Substitutions in a nanobody against a Chloroflexota diadenosine hexaphosphate hydrolase

Target, diadenosine hexaphosphate hydrolase (ATP-forming): MNDIGALAMIFDEQGRTLLVHQTYDDCKWAFPGGRVELGEAPWEAAVRETKEETGLEVEIVRLISVYYFSDRETLGFHFLCRVIGGQMRVDGNEISEAAFFEPTQLPTPMTVPARQRLADALANCAQPTLRVYDRVEIIR

Starting nanobody: EVQLQASGGGLVQAGGSLRLSCAASRSLSDFVYMGWYRQAPGKQRELVASIRGETRKNYPDSVKGRFAISRDNAENTVYLQMNSLKPEDTAVYYCNTLDGVLESFWGQGTQVTVSS

Modelled complex:
Amino acid sequence: MNDIGALAMIFDEQGRTLLVHQTYDDCKWAFPGGRVELGEAPWEAAVRETKEETGLEVEIVRLISVYYFSDRETLGFHFLCRVIGGQMRVDGNEISEAAFFEPTQLPTPMTVPARQRLADALANCAQPTLRVYDRVEIIR
Amino acid sequence: EVQLQASGGGLVQAGGSLRLSCAASRSLSDFVYMGWYRQAPGKQRELVASIRGETRKNYPDSVKGRFAISRDNAENTVYLQMNSLKPEDTAVYYCNTLDGVLESFWGQGTQVTVSS
């Protein structure tokens, strides 16, 4: 059975994107999100995970991209979201901080697919972008 | 290889206007993000205007309502219209683009000087 992940991509009024700093593994910067749970749709997971990780309440604007990671048999769904409430507050366990970054000054480390998600969101094509990755590289 | 050529800077009195141009060496459709940045002596480079895709424009509060970014696909050129200029707008202005894999390209700067 393939695992399914869901992410929320959020931009502020200055066009900066929200990233969270993970406390585990390589301590990567990533978009808010996580695994889709049983009985949950990917867009529900994106909203739930964003609230859990950052305290922000968001609504789905549209689907930007779907990536398949063939080495892990995982599907990722990546949604453009808009903040509708809540207050920024990191969970402190899995996430050490959350911050907005200019697309030209992204933090490290980040994975290559994480950076590509941002590029796809910036392009904002009418139809969702589909991609396949057979490995995940980290930019340090 | 992408080359960006910024122009249109100069000396202007407070309250005046200038229009900066950034000519790209290839189609603007190759880029997912285009922006104008500025750097005053002793300060960090800061964003003053950006455009995502064709139409999504963003500005910091310091210039919102005074600066306008636009693109002309036929001329392969991005513009920055700067109105109601203030002495604190004095800086070297740079244009930037990101392509579809976030490779970044910068133009050479053009000096804008606003006298009081």
């Amino acid at each position: 059975m393939n695992d399914i992940g869901a992410l929320a991509m959020i931009f502020d009024e200055q066009g900066r994107t929200l990233l969270v700093h993970q406390t585990y593994d390589d301590c990567k910067w990533a978009f808010p999100g996580g695994r889709v749970e049983l009985g949950e749709a990917p867009w529900e997971a994106a909203v739930r995970e964003t609230k859990e990780e950052t305290g922000l309440e968001v609504e789905i604007v549209r689907l930007i991209s779907v990536y398949y990671f063939s080495d892990r048999e995982t599907l990722g769904f990546h949604f453009l979201c808009r903040v509708i409430g809540g207050q920024m507050r990191v969970d402190g366990n899995e996430i050490s901080e959350a911050a907005f970054f200019e697309p030209t000054q992204l933090p490290t480390p980040m994975t290559v697919p994480a950076r590509q998600r941002l590029a796809d969101a910036l392009a904002n094509c009418a139809q969702p972008t589909l991609r396949v990755y057979d490995r995940v590289e980290i930019i340090r | 290889e992408v080359q960006l050529q910024a122009s249109g800077g100069g000396l202007v009195q407070a309250g005046g206007s200038l229009r900066l141009s950034c000519a790209a060496s290839r189609s603007l459709s190759d880029f997912v993000y285009m922006g104008w940045y500025r750097q005053a002596p002793g300060k960090q480079r800061e964003l003053v205007a950006s455009i995502r895709g064709e139409t999504r424009k963003n500005y910091p509060d310091s210039v919102k309502g005074r600066f306008a970014i636009s693109r002309d696909n036929a001329e392969n050129t991005v513009y920055l219209q700067m109105n109601s200029l203030k002495p604190e707008d004095t800086a070297v202005y740079y244009c930037n683009t990101l392509d579809g894999v976030l490779e970044s390209f910068w133009g050479q700067g053009t000096q804008v000087t606003v006298s009081s």

Residues are numbered sequentially along each chain, not by an antibody scheme. All structures and binding changes here were predicted by computation, and none was measured.

The site combined a helical stretch of the target, from R115 to A123, with P103 and T104 and a turn around E13. From the nanobody's CDR1, V32 lay against target L122 and A123, and Y33 against P103, T104 and L122. Framework Y37 hydrogen-bonded to T104. In CDR2, R52 met target F11 and L122, while N58 bonded to the backbone of E13. CDR3 placed L98 on P103 and T104, and L102 on the helix. Each trial was compared with the baseline, the best design up to that point.

Trial 1. G53S, in CDR2, lowered predicted affinity. The glycine had only grazed target L122, and the serine variant could not be placed reliably on the target. Glycine permits backbone shapes that other residues resist, which this loop may have needed.

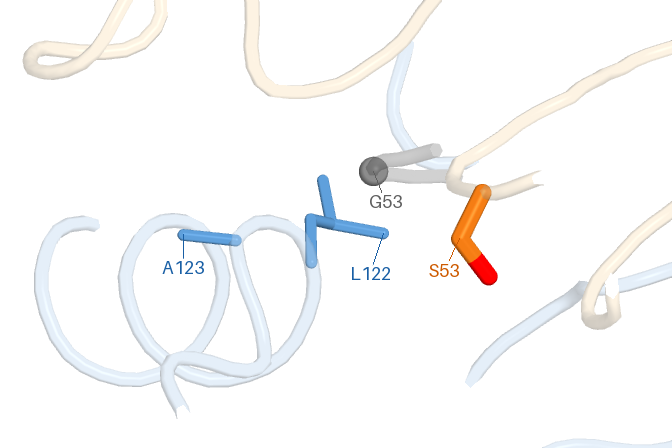
G53S overlaid on the earlier pose near target L122 and A123, with the old side chain gray, the new one orange and target residues blue. Here and below, any dashes link polar atoms that lie close in one sampled model; only those that persist from model to model count as bonds in the text.

Trial 2. With Y59F, also in CDR2, computed binding went down. The tyrosine had made only glancing contact with target E13 and Q14, yet removing its hydroxyl left the binding pose uncertain. Such marginal contacts did not explain the loss.

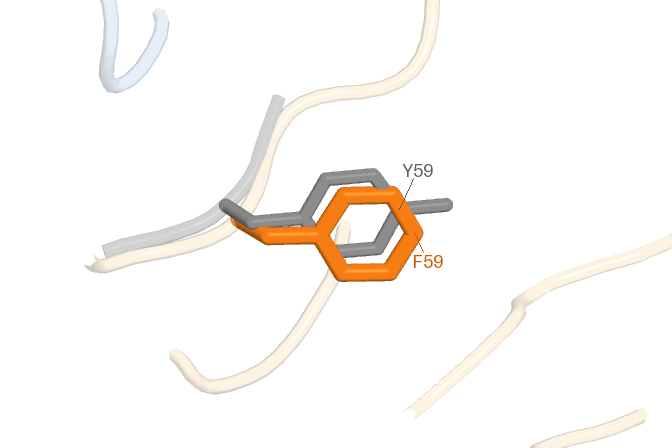
Y59F, with no target residue near enough to be drawn.

Trial 3. L102S, in CDR3, ranked far lower. The leucine had rested on R115, L118 and A119 of the target helix, and the variant had no dependable pose. A small, polar serine probably could not cover this largely nonpolar patch.

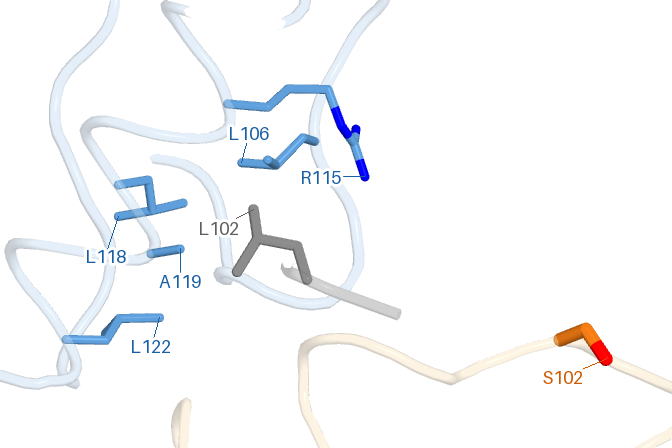
L102S overlaid on the earlier pose, among target R115, L118 and A119.

Trial 4. L102R made the modelled interface deteriorate sharply, again with no clear placement. Arginine has length to spare, but it would bring a positive charge to a hydrophobic patch bordered by target R115. Size alone was apparently no replacement for leucine's nonpolar branch.

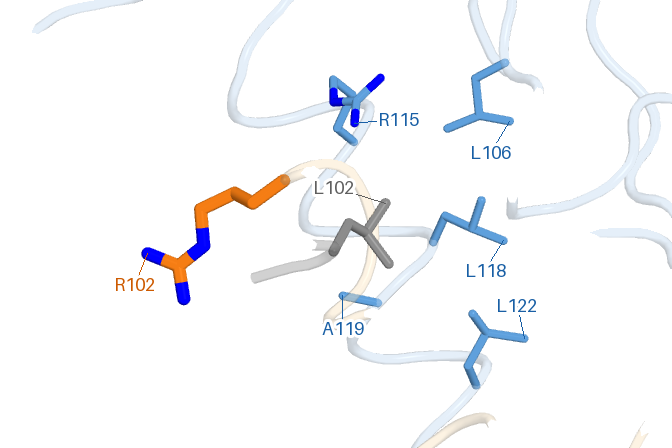
L102R set on the earlier pose, facing target R115, L118 and A119.

Trial 5. Predicted affinity was much lower with Y33I, in CDR1. The tyrosine had bridged target P103, T104 and L122, whereas the isoleucine variant yielded no trustworthy complex. A shorter, branched side chain may have been unable to span the loop and the helix.

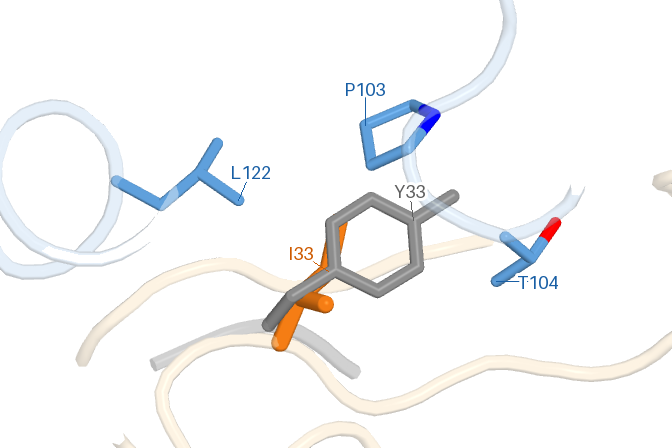
Y33I beside target P103, T104 and L122.

Trial 6. E54D, in CDR2, ranked far higher and became the baseline. The glutamate had no steady partner, but the aspartate lay against target N124 and hydrogen-bonded to it. Removing one methylene plausibly held the carboxylate at a better distance from that residue, with less flexibility. Nanobody R52 gave up its contact with target F11.

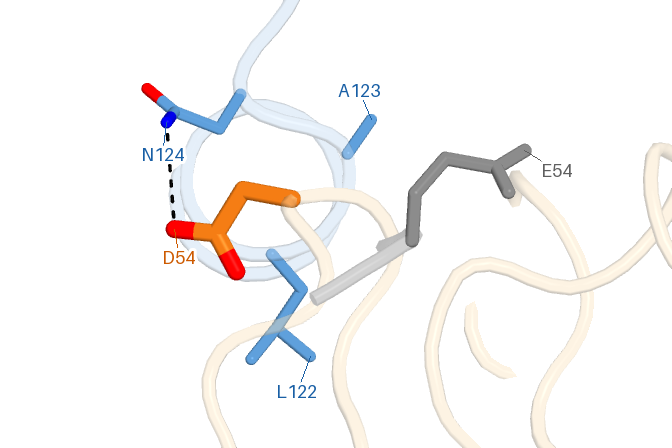
E54D near target L122, A123 and N124, with the old binder laid onto the new pose.

Trial 7. D54N sent computed binding steeply down. The contact with target N124 disappeared, although nanobody R52 returned to F11. Asparagine matches aspartate in size but is neutral, and glutamate keeps the charge but is longer, so the N124 bond seemed to need both short reach and a carboxylate.

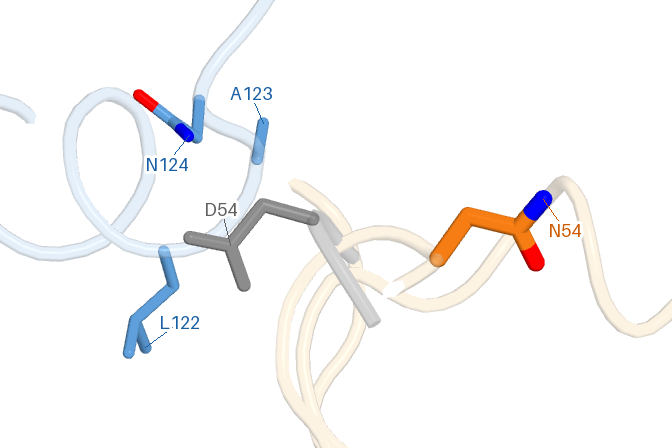
D54N next to target L122, A123 and N124.

Trial 8. The modelled interface deteriorated with R52V, in CDR2. Valine still touched target L122, as arginine had, but nanobody D54 lost its hold on N124 and N58 lost its bond to the E13 backbone. The small side chain may have let the loop shift while adding no contact in return.

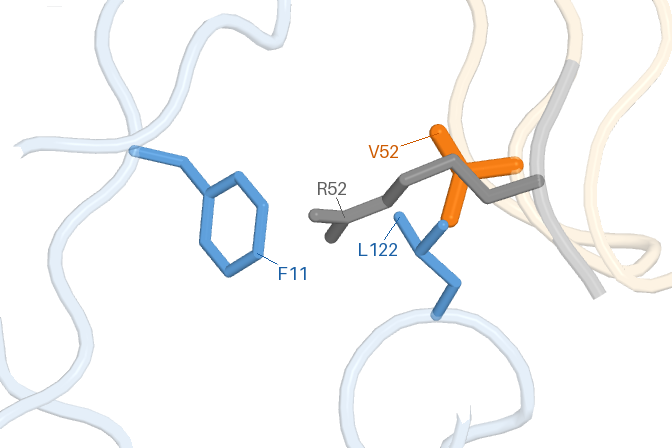
R52V with target F11 and L122.

Trial 9. Y33F ranked much lower. The ring kept its contacts with target P103, T104 and L122, and nanobody R52 regained F11. However, D54 parted from target N124, and framework D61 came close to the similarly charged E13. The tyrosine hydroxyl had shown no hydrogen bond to the target, so it may have helped indirectly, by positioning the nanobody.

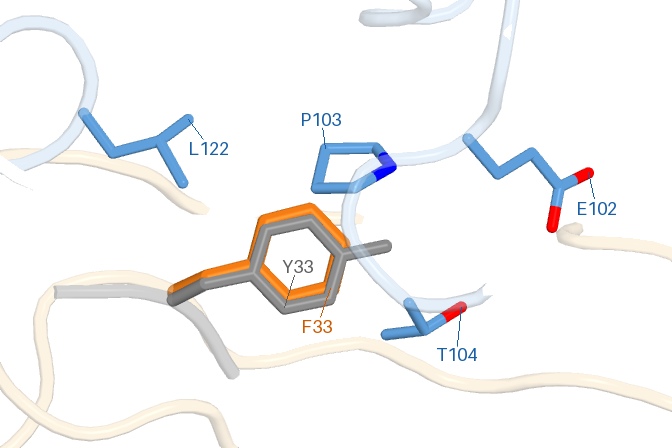
Y33F against target E102, P103, T104 and L122.

Trial 10. N96K, at the base of CDR3, gave far lower predicted affinity. The asparagine had just brushed target T104, and with lysine the pose became unreliable. A long, charged side chain may have crowded the spot where nanobody Y37 and L98 met T104.

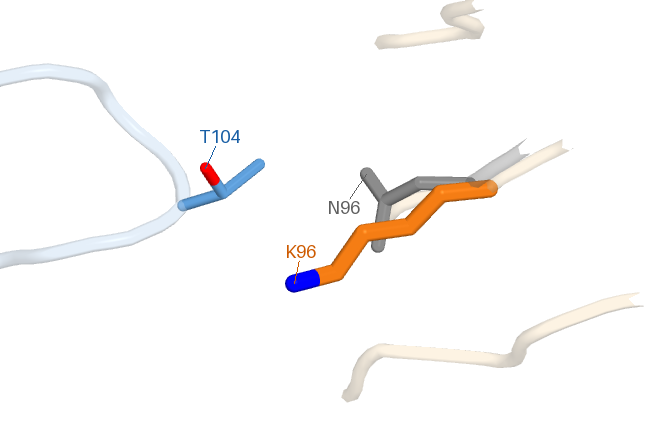
N96K near target T104.

Trial 11. Y33I, now tried alongside D54, again drove computed binding far down. No convincing pose replaced the tyrosine's contacts with target P103, T104 and L122. Together with Y33F, this suggested that both the ring and its hydroxyl mattered.

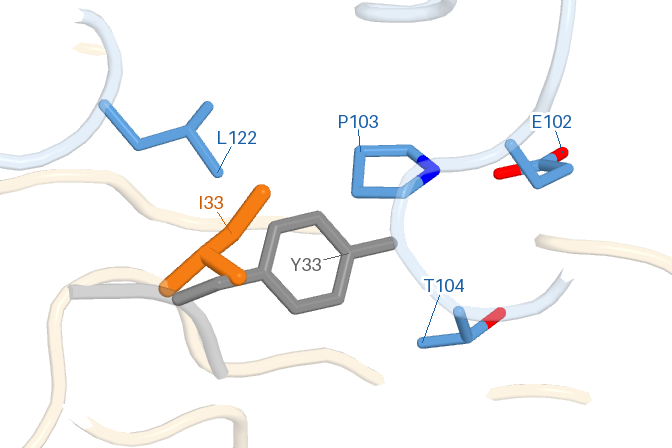
Y33I in the D54 background, with target E102, P103, T104 and L122.

Trial 12. R52F improved the modelled interface and joined D54 in the baseline. Where arginine had touched only target L122, phenylalanine reached F11, G15 and L122. A broad aromatic ring probably filled this nonpolar surface better than either arginine or valine. The polar contacts were also rearranged: nanobody R56 bonded to the backbone of target D12, and K64 formed a salt bridge with E13. The D54 contact with N124 and the N58 bond to E13 were lost, so neither was indispensable.

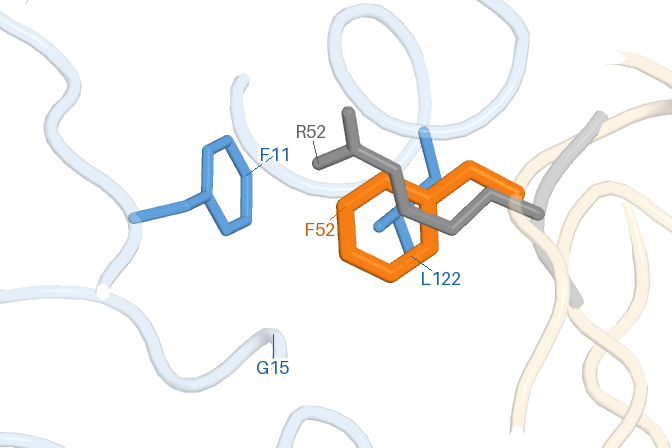
R52F among target F11, G15 and L122.

Trial 13. Predicted affinity was higher with G100E, in CDR3, which was carried forward with F52 and D54. Both glycine and glutamate hydrogen-bonded to target Q116 through their backbone, and the new side chain found no partner. The contacts left this gain unexplained.

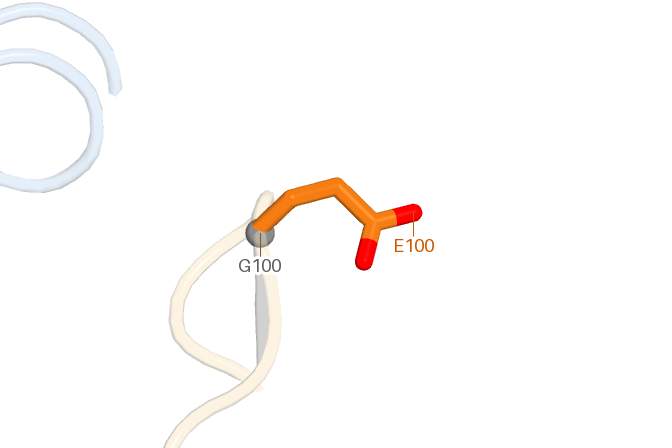
G100E, with no target residue close enough to appear.

Trial 14. Computed binding dropped heavily with L98Y, in CDR3. The leucine had sat against target P103 and T104, and the tyrosine variant could not be positioned with confidence. The larger, rigid ring was probably too bulky for that space.

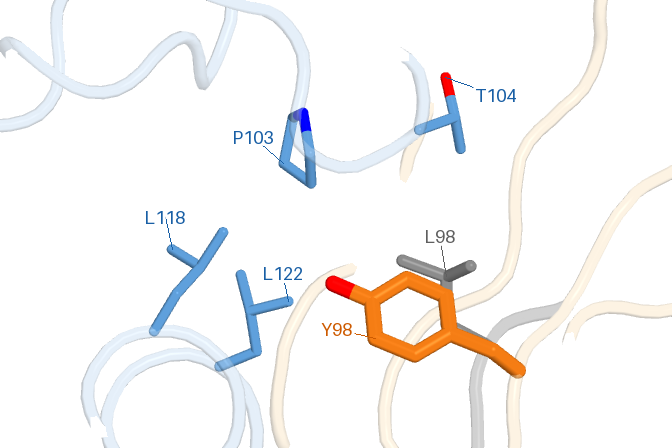
L98Y overlaid on the earlier pose, with target P103, T104, L118 and L122.

Trial 15. E100Y ranked far below the baseline. The backbone bond to target Q116 survived, and the ring even added a contact with A123. An extra contact was therefore no guarantee of a better prediction, and the contacts did not reveal why this one fared poorly.

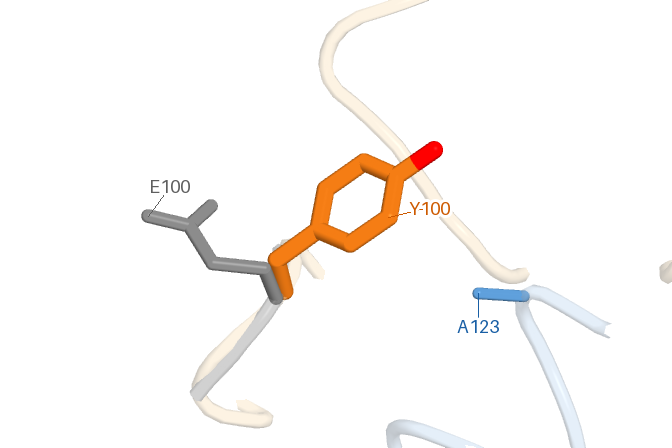
E100Y beside target A123.

Trial 16. With L102Y, the modelled interface deteriorated greatly. Leucine's fit against target R115, L118 and A119 gave way to an uncertain pose. Smaller, charged and aromatic replacements had now all ranked far lower, pointing to a need for a medium-sized aliphatic side chain.

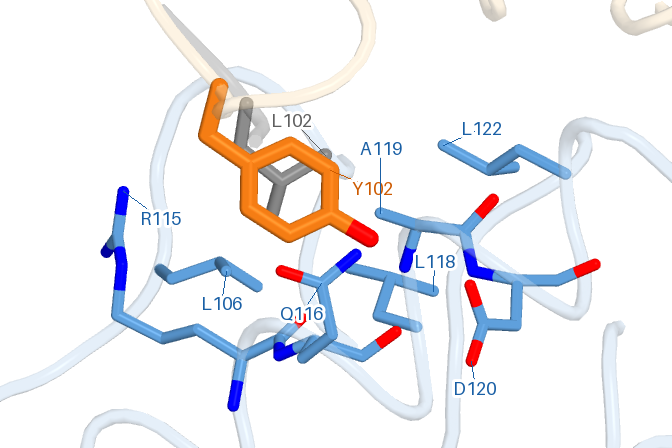
L102Y placed on the earlier pose, along target R115, Q116, L118, A119 and L122.

Trial 17. F52R, a reversion, lowered predicted affinity. Arginine kept target L122 but lost F11 and G15. The nanobody's D54 and N58 bonds returned and D61 moved away from target E13, while the R56 bond and K64 salt bridge vanished. This mirrored trial 12 and supported the preference for phenylalanine, now with E100 present.

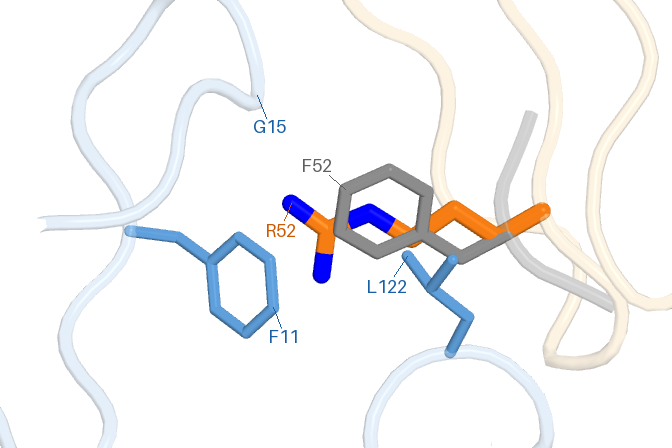
F52R with target F11, G15 and L122.

The best design overall came from trial 13. It carried R52F, E54D and G100E, ranked far higher than the starting nanobody, and had a confidently predicted interface.

Final nanobody: EVQLQASGGGLVQAGGSLRLSCAASRSLSDFVYMGWYRQAPGKQRELVASIFGDTRKNYPDSVKGRFAISRDNAENTVYLQMNSLKPEDTAVYYCNTLDEVLESFWGQGTQVTVSS

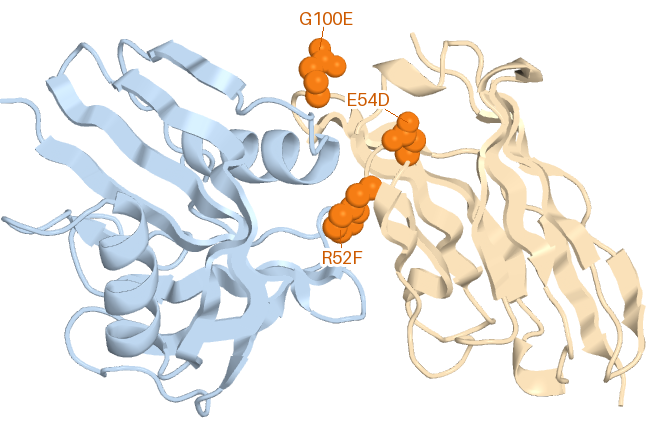
The whole final complex, with the target pale blue, the nanobody pale orange and the side chains that differ from the start as orange spheres.

The predictions favored a binder that gathered closely fitting nonpolar side chains around target L122 and its neighbors. Nanobody V32 covered L122 and A123, a tyrosine at 33 bridged P103, T104 and L122, and a phenylalanine at 52 reached F11, G15 and L122. Leucine was preferred at 98, against P103 and T104, and at 102, against the helix.

Polar contacts surrounded this core, from nanobody Y37 to target T104, R56 to the D12 backbone, K64 to E13, and the backbones of G53 and E100 to L122 and Q116. The predictions also favored aspartate at 54, although its N124 bond was absent from the final model, and glutamate at 100. They argued against trimming Y33 or Y59, enlarging G53 or N96, placing tyrosine at 98, 100 or 102, and putting a polar or charged side chain at 102.